The target is 1,4-dihydroxy-2-naphthoyl-CoA hydrolase from Cyanophyceae.

Target sequence: MAYAYRRTIHLADTDAAGVVYFAQLLHICHEAYEICLIGNGMDWSGLLREGTVALPIVHSAIDFLRPITWGDRLDIQLYPELENSRQFKISYRIFKENQDSPPESPLATALTRHVAINPRTRQRCSLPPVVETWLRNAPKIEDSKI

Starting minibinder sequence: GRVTIETDADPDRLTVQVTPDRPVPQETIERAAREAARAFLEVRGGPAGSVELHPDPVPNRYTVPL

Co-folded model of the target and the binder:
């Protein structure tokens, strides 16, 4: 799916208490972003070989609302949003899979911000077309509730 | 709790802020900040080496030189 990612929490994702912490949740969100863009046609290896655009993260924030523990099956929903022609942010809502009630209570929320740069010049540049399409077709939070 | 990390203001350093939900020892906050900074560097494609936290006047905020 281009805006959703399912992930099972393994022991290696957790601390000594069996709980996922910030560092690992950031990795999981970034993994979700990479996989969702592949689902929209991104060729990450091709982008690297071409070497004209990189999309580094420049900001992240994570709010932990409930513990995420070993064995949890996560549904991670991505709401990417264009900020300007050279940068975007992604809002993540992280739910436990197969809740009987509506998924109104995420286990965590996260945000990442990414900028497009030319790796050779280190200057800001335009977003790749595949990213622009992904942002344009992204679900809106009010639409996902209907 | 909440953790934020950015390099928006200065590409040569990270700024890390940890906001716990309850009182915790300072050592726990520093460990969380160090691990958060390392994860941030890893997802950028950087090395997963040791991280030096430099204190900031704002409580529970640290800078990490790159």
């Amino acid at each position: 799916m281009a805006y959703a990612y399912r992930r099972t929490i393994h022991l290696a994702d957790t601390d000594a208490a069996g709980v996922v912490y910030f560092a690992q949740l950031l990795h999981i969100c970034h993994e979700a972003y990479e996989i969702c863009l592949i689902g929209n046609g991104m060729d990450w290896s091709g982008l690297l070989r071409e070497g004209t655009v990189a999309l580094p993260i420049v900001h992240s924030a994570i709010d932990f609302l409930r513990p995420i523990t070993w064995g949890d099956r996560l549904d991670i929903q991505l709401y990417p949003e264009l900020e300007n022609s050279r940068q975007f942010k992604i809002s993540y809502r992280i739910f436990k899979e197969n809740q009987d009630s509506p998924p109104e209570s995420p286990l965590a929320t996260a945000l990442t911000r990414h900028v497009a740069i030319n790796p050779r010049t280190r200057q800001r540049c335009s977003l790749p077309p595949v990213v622009e399409t992904w942002l344009r077709n992204a679900p809106k939070i009010e639409d996902s509730k209907i | 709790g909440r953790v934020t990390i950015e390099t928006d203001a200065d590409p040569d350093r990270l700024t890390v802020q940890v906001t716990p939900d309850r009182p915790v020892p300072q050592e726990t906050i520093e460990r969380a900040a160090r691990e958060a900074a390392r994860a941030f560097l890893e997802v950028r494609g950087g090395p997963a080496g040791s991280v030096e936290l430099h204190p900031d006047p704002v409580p529970n905020r640290y800078t990490v030189p790159l």

All structures and effects on binding described here are computed estimates, and none has been tested experimentally.

After V3F/I5L/F40K, the binder is predicted to show a large loss in affinity relative to the starting design. Originally, V3 and I5 in the binder's first strand lie against target F22, while F40 in its first helix covers target L26 and I57 through S60. The variant cannot be placed reliably on the target. A charge at the largely nonpolar F40 site is a plausible cause, although the strand substitutions may contribute.

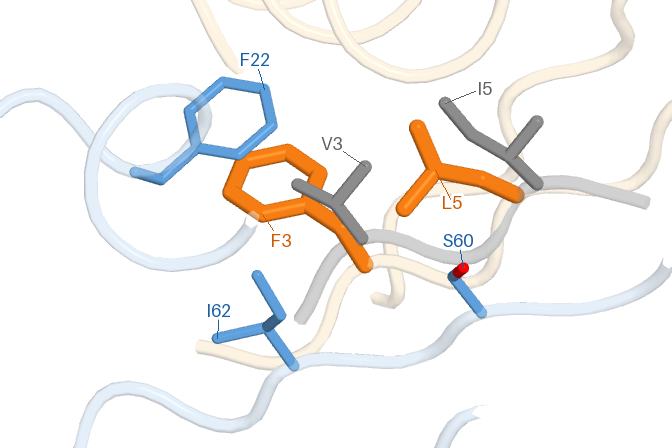
I5L and V3F near target F22, S60 and I62, with old side chains in gray, new ones in orange and target residues in blue. Here and below, any dashes link polar atoms that lie close in one sampled model; the discussion ignores those that don't recur across predictions.

For V24A/V43I, predicted binding is essentially flat, and the starting design remains the current lead. Binder loop position 24 makes no persistent contact in either form. On the helix, V43 meets target L26, H27, H30 and I57, and isoleucine retains all but I57. The site appears to accept a slightly larger aliphatic side chain without rewarding it.

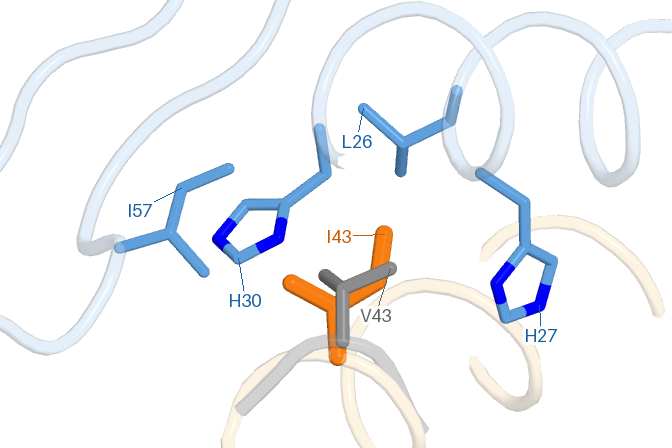
V43I with target L26, H27, H30 and I57.

T7V/R22E/E27A is predicted to be favorable for binding, and this design becomes the current lead. Binder positions 22 and 27 have no lasting contact before or after, but the first strand slides by two residues along the target strand. The backbone at position 7 pairs with target S60 instead of V58, and binder V3 takes over from G1 in pairing with target F64. Binder T4 gains a hydrogen bond to target D63, while R2 exchanges its salt bridge to D63 for contact with target L65. The new register may underlie the gain, which cannot be assigned to any one substitution.

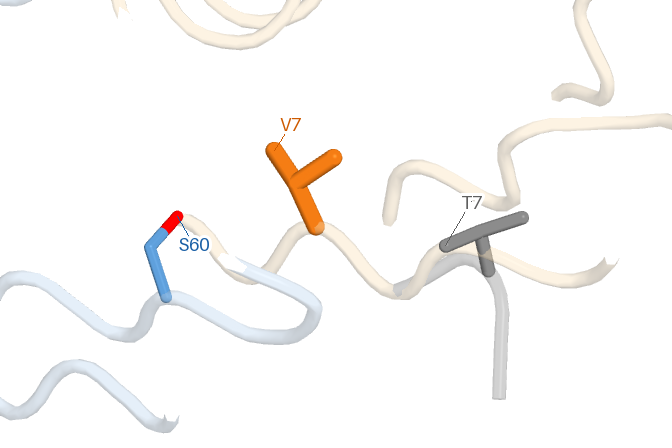
T7V beside target S60, with the old binder superimposed on the new pose.

Following E6R/V43T, the binder is expected to bind less tightly than the current lead. Strand position 6 rests against target A61 as either residue. Threonine at 43 still reaches target H30 and I57 but loses L26 and H27. Because threonine resembles valine in shape, its hydroxyl may be what suits this site poorly, though the charge reversal at 6 could also matter.

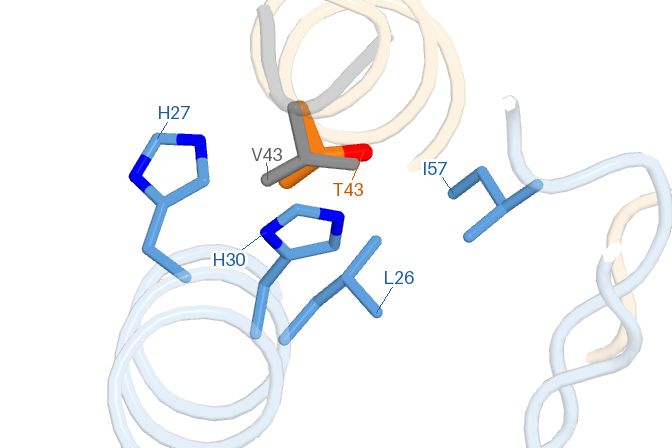
V43T with target L26, H27, H30 and I57.

The binder is changed by R2M/A39L, and the predicted result is impaired binding. Methionine in the N-terminal loop extends the contact from target L65 to R66 and P67, and its backbone pairs with target F64. Helix position 39 still touches target A23, but nearby binder E42 loses its hydrogen bond and packing with target H27. The bulkier leucine may disturb the seating of the helix enough to outweigh the added contacts.

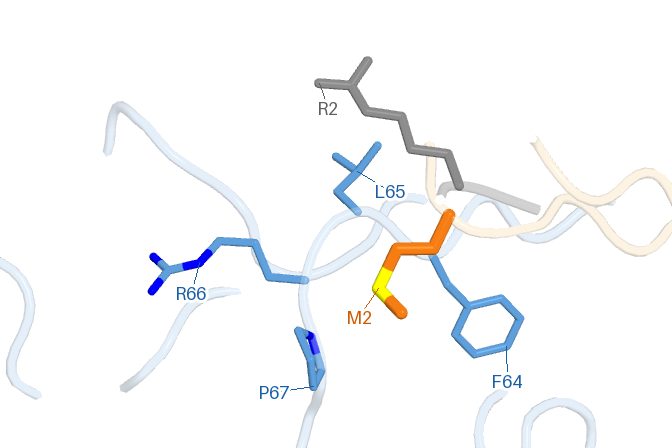
R2M alongside target F64, L65, R66 and P67.

After F40L/V43Q/R44F, modeled affinity falls far below that of the current lead. Of the broad surface covered by binder F40, leucine reaches only target I57. Q43 leaves the target helix for P56 and I57. F44 only grazes target I57 and lacks the hydrogen bond that arginine donates to its backbone. Binder E42 also separates from target H27, suggesting that this whole end of the binder helix loses its fit.

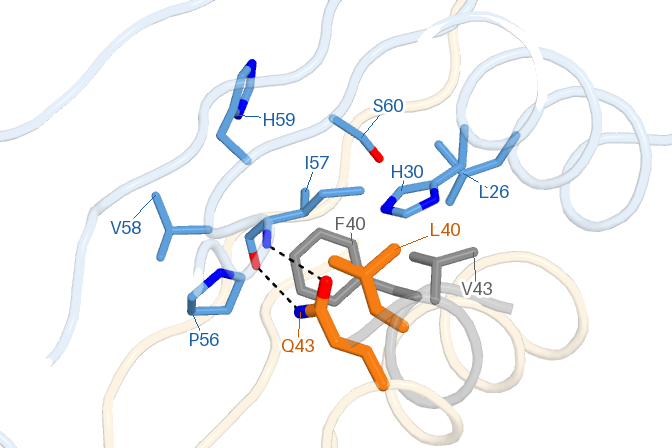
F40L and V43Q with target L26, H30 and P56 through S60.

The prediction for A39S/V43Q is that binding is sharply down. Both helix residues gain hydrogen bonds, S39 to target H27 and Q43 to the backbone of target L26. However, position 43 gives up target H27 and I57, and binder F40 loses target L26. The new bonds probably fail to repay the lost packing and the cost of removing polar groups from water.

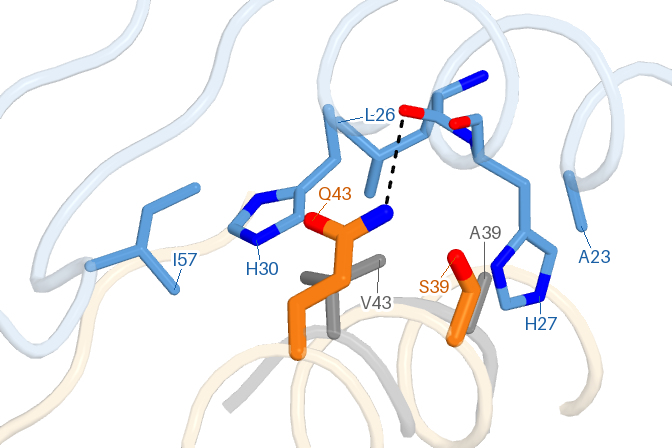
V43Q and A39S with target A23, L26, H27, H30 and I57.

V7M/E42T/R44H is computed to be strongly unfavorable. M7 preserves strand pairing with target S60 and adds a backbone hydrogen bond to H59. H44 keeps the bond to the target I57 backbone but lies against P56 instead of I57. The shorter T42 scarcely reaches target H27, which binder V43 also loses. Disengagement from H27 is one possible explanation, although the three substitutions cannot be separated.

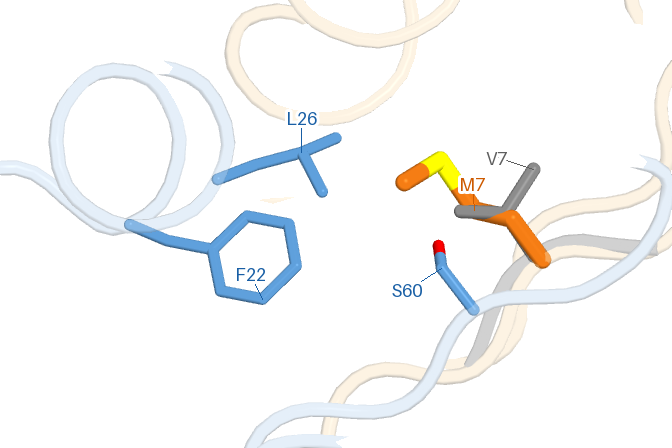
V7M with target F22, L26 and S60.

Following V43L/R44A, the binder is predicted to hold the target less tightly. Leucine maintains contact with target L26, H27 and H30 but not I57, and binder F40 loses target L26. Alanine cannot supply the arginine's hydrogen bond and makes only marginal contact with target I57. Since V43I gives up I57 without evident cost, the truncation of R44 is the likelier cause.

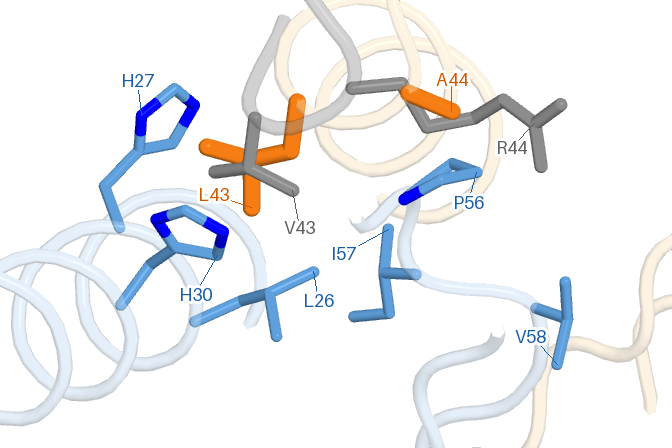
V43L and R44A with target L26, H27, H30 and P56 through V58.

The substitutions V7T/E35M/V43Q lead to a severe impairment in predicted binding. T7 stays paired with target S60, and helix position 35 moves from a faint contact with target A23 to rest on Y21. Q43 forms hydrogen bonds to target H27 and H30 but loses I57. Glutamine at 43 has now accompanied three large losses with differing partners, which suggests that the position needs a nonpolar side chain despite the neighboring histidines.

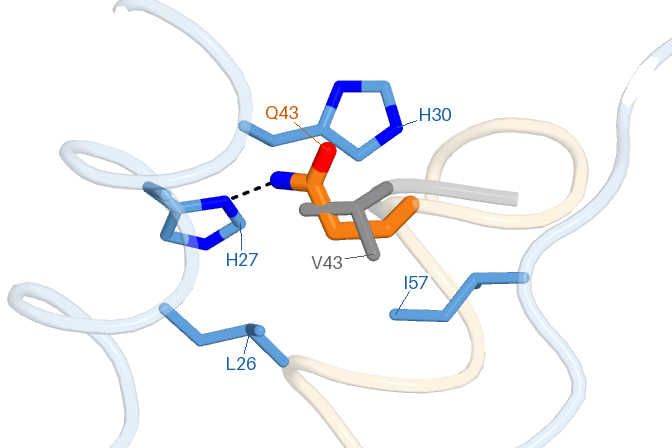
V43Q with target L26, H27, H30 and I57.

After F40Y/R44Y, the binder shows a large predicted loss in affinity. Y40 hydrogen-bonds to target S60 but no longer covers L26, V58 or H59, and Y44 lies on target P56 without bonding to the I57 backbone. The binder shifts, separating its E42 from target H27 and its V43 from target L26. Satisfying the added hydroxyl at 40 may draw the ring out of place, with the loss of arginine compounding the effect.

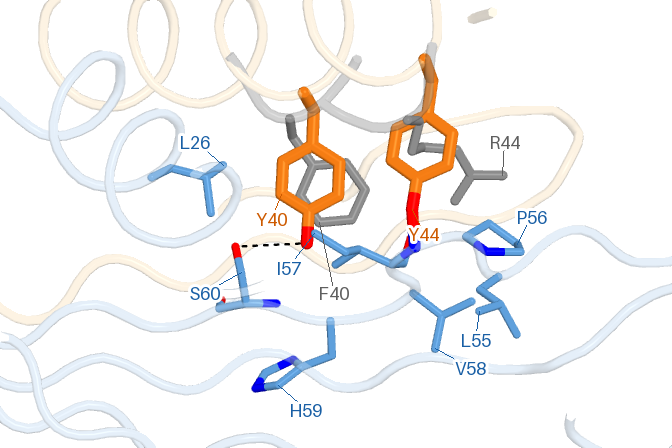
F40Y and R44Y with target L26 and L55 through S60.

For T4Y/E6T/E42Y, computed binding is down. On the strand, Y4 spreads over target A61, I62 and D63 but forfeits the hydrogen bond to D63, while T6 touches target H59 as well as A61. On the helix, Y42 remains against target H27 without bonding to it. The wider contact apparently does not compensate for the polar interactions given up.

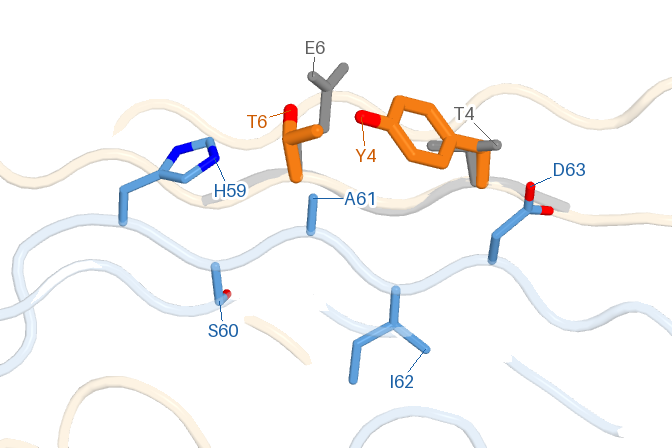
T4Y and E6T along target H59 through D63.

A36D/E42Q is modeled as favorable for binding, and this design becomes the current lead. D36 keeps the alanine's contact with target F22 and adds A23. Q42 preserves the hydrogen bond and packing with target H27, so that interaction seems not to require a charge. Elsewhere, binder V3 gains target F22, binder A39 gains target H27, and the V7 backbone bonds to target H59. A closer overall fit may explain the gain, but the contacts do not show why aspartate would suit an aromatic neighbor or which substitution matters more.

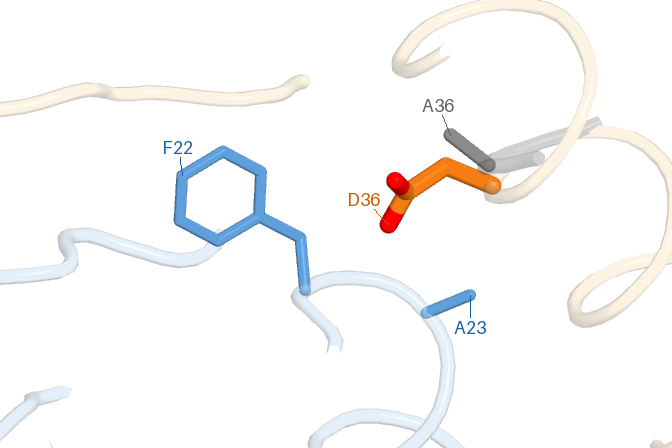
A36D beside target F22 and A23.

Following G1I/A39T/F40H, the binder is expected to bind far less tightly than the current lead. In the lead, G1 only brushes target F64, A39 fits against target A23 and H27, and F40 bridges the target's helix and strand. No dependable binding mode emerges for the variant. Histidine is smaller and more polar than phenylalanine and may not fill that role, while the branched T39 could add crowding.

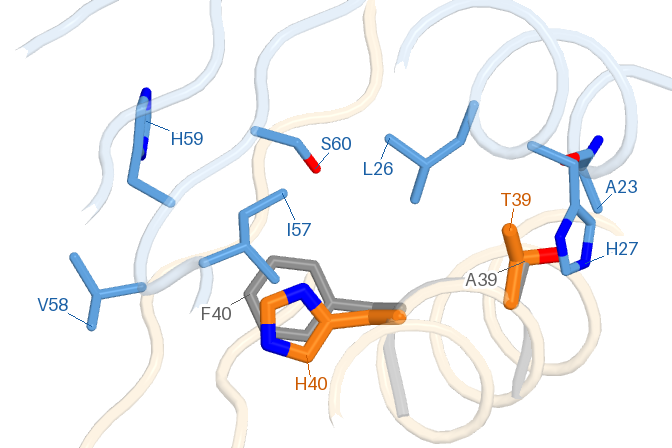
F40H and A39T superimposed on the earlier design's pose, with target A23, L26, H27 and I57 through S60.

The binder is changed by D8T/Q42H/V43L, with no net effect predicted, and the current lead is retained. T8 on the strand preserves the hydrogen bond to target H59. H42 touches target H27 without the former hydrogen bond, which therefore appears dispensable here. L43 again contacts target L26, H27 and H30 but not I57. Its tolerance here supports the inference that R44A is the costly part of V43L/R44A.

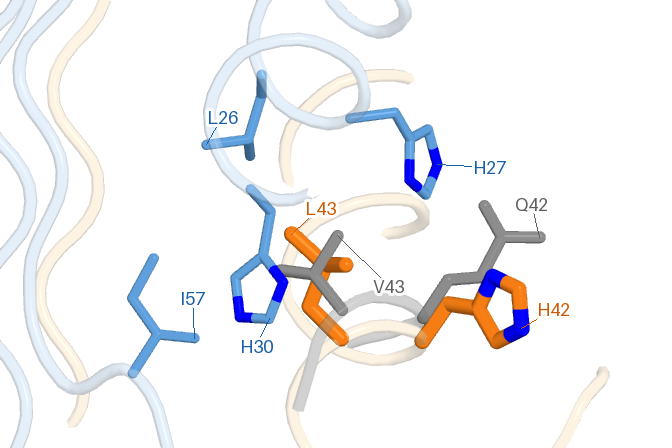
V43L and Q42H with target L26, H27, H30 and I57.

After V3S/T4N/D8I, predicted affinity is on a par with the current lead, and the substitutions are not carried forward. S3 loses target F22 but stays paired with the F64 backbone. N4 keeps a hydrogen bond to target D63 and adds one to the I62 backbone. I8 leans on target H59, whose hydrogen bond passes to binder E6. These strand positions seem adaptable when backbone pairing persists and other contacts compensate.

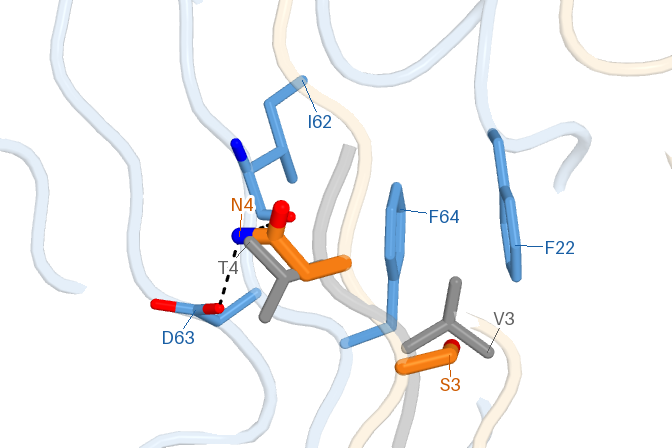
V3S and T4N with target F22, I62, D63 and F64.

The prediction for A9R/E35V/R44F is that binding is steeply down. R9 retains strand pairing with target V58, and V35 loses only slight contacts with target Y21 and A23. F44 settles against target L26, H30 and I57, but its ring cannot bond to the I57 backbone. Binder D36 and A39 also lose target A23 and H27, respectively. Aromatic packing seems a poor replacement for arginine at 44, although the new charge at 9 may share responsibility.

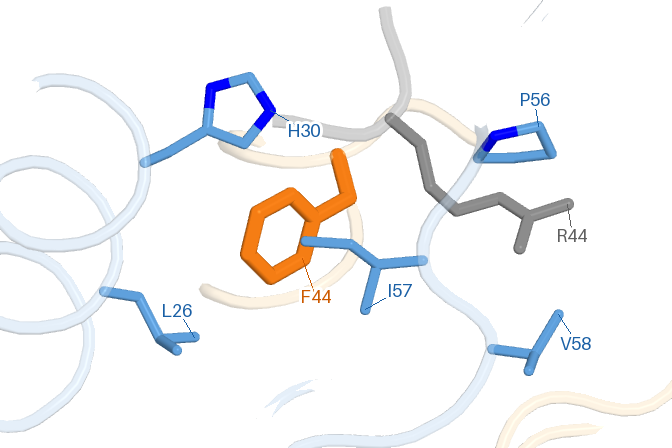
R44F with target L26, H30, P56, I57 and V58.

V3I/I5Y is predicted to be highly unfavorable. Both strand positions keep their backbone pairing, and Y5 contacts target F22 and F64 as isoleucine does. However, I3 loses target F22, while binder D36 and A39 again part from target A23 and H27. Extra bulk near F22 may push the binder helix outward, but these modest contact changes do not fully explain so large a loss.

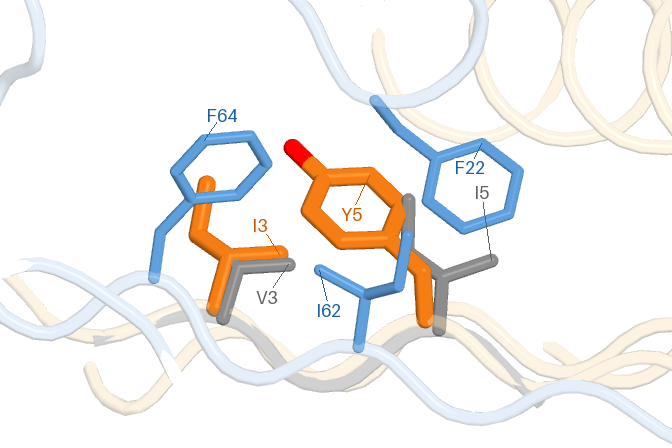
I5Y and V3I with target F22, I62 and F64.

Following T4A/F40R/R44Y, the binder is expected to bind much less tightly, and no credible complex is obtained. The substitutions remove the T4 hydroxyl that bonds to target D63, the F40 ring that spans target L26 and I57 through S60, and the R44 group that bonds to the target I57 backbone. As with lysine, a charged residue at 40 is probably difficult to bury, though its effect is not isolated.

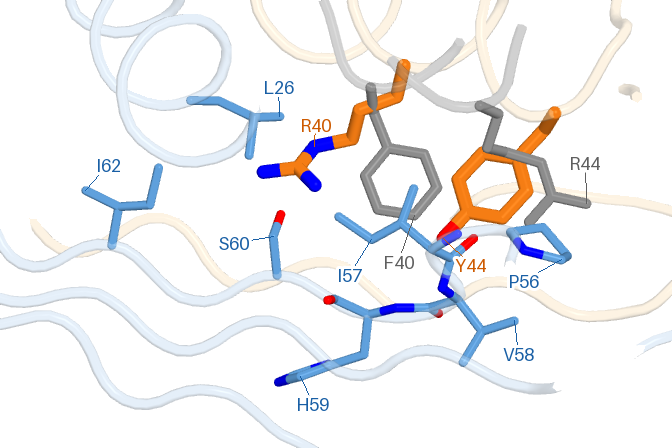
F40R and R44Y superimposed on the earlier design's pose, with target L26, P56 through S60 and I62.

The best design overall carries T7V/R22E/E27A together with A36D/E42Q. It is predicted to bind far better than the starting design, and its interface is modeled with confidence.

Final sequence: GRVTIEVDADPDRLTVQVTPDEPVPQATIERAAREDARAFLQVRGGPAGSVELHPDPVPNRYTVPL

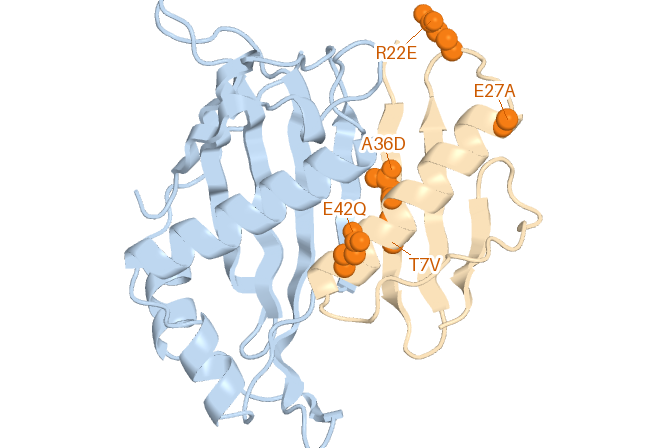
The final complex, with the target in pale blue, the binder in pale orange and side chains that differ from the start as orange spheres.

The predictions favor a binder that pairs a strand with target V58 through F64 and sets a helix against target F22 through H30. In the preferred register, the backbones of binder positions 3, 5, 7 and 9 pair with target F64, I62, S60 and V58, respectively. Moderately sized aliphatic residues at 3 and 5 suit target F22, although serine is tolerated at 3, and both designs that introduce an aromatic ring at one of these positions fare much worse. Position 4 appears to prefer a small hydrogen-bonding partner for target D63, whereas position 8 accepts polar or aliphatic residues.

On the helix, the predictions favor phenylalanine at 40, valine, isoleucine or leucine at 43, and arginine at 44 to lie along target I57 and bond to its backbone. Alanine is preferred at 39, and the best design combines aspartate at 36 with glutamine at 42, the latter facing target H27. Every design that replaces A39, F40 or R44, or makes position 43 polar, has lower predicted affinity. Although each of these substitutions occurs alongside others, they are the ones to avoid, even where they offer a new hydrogen bond.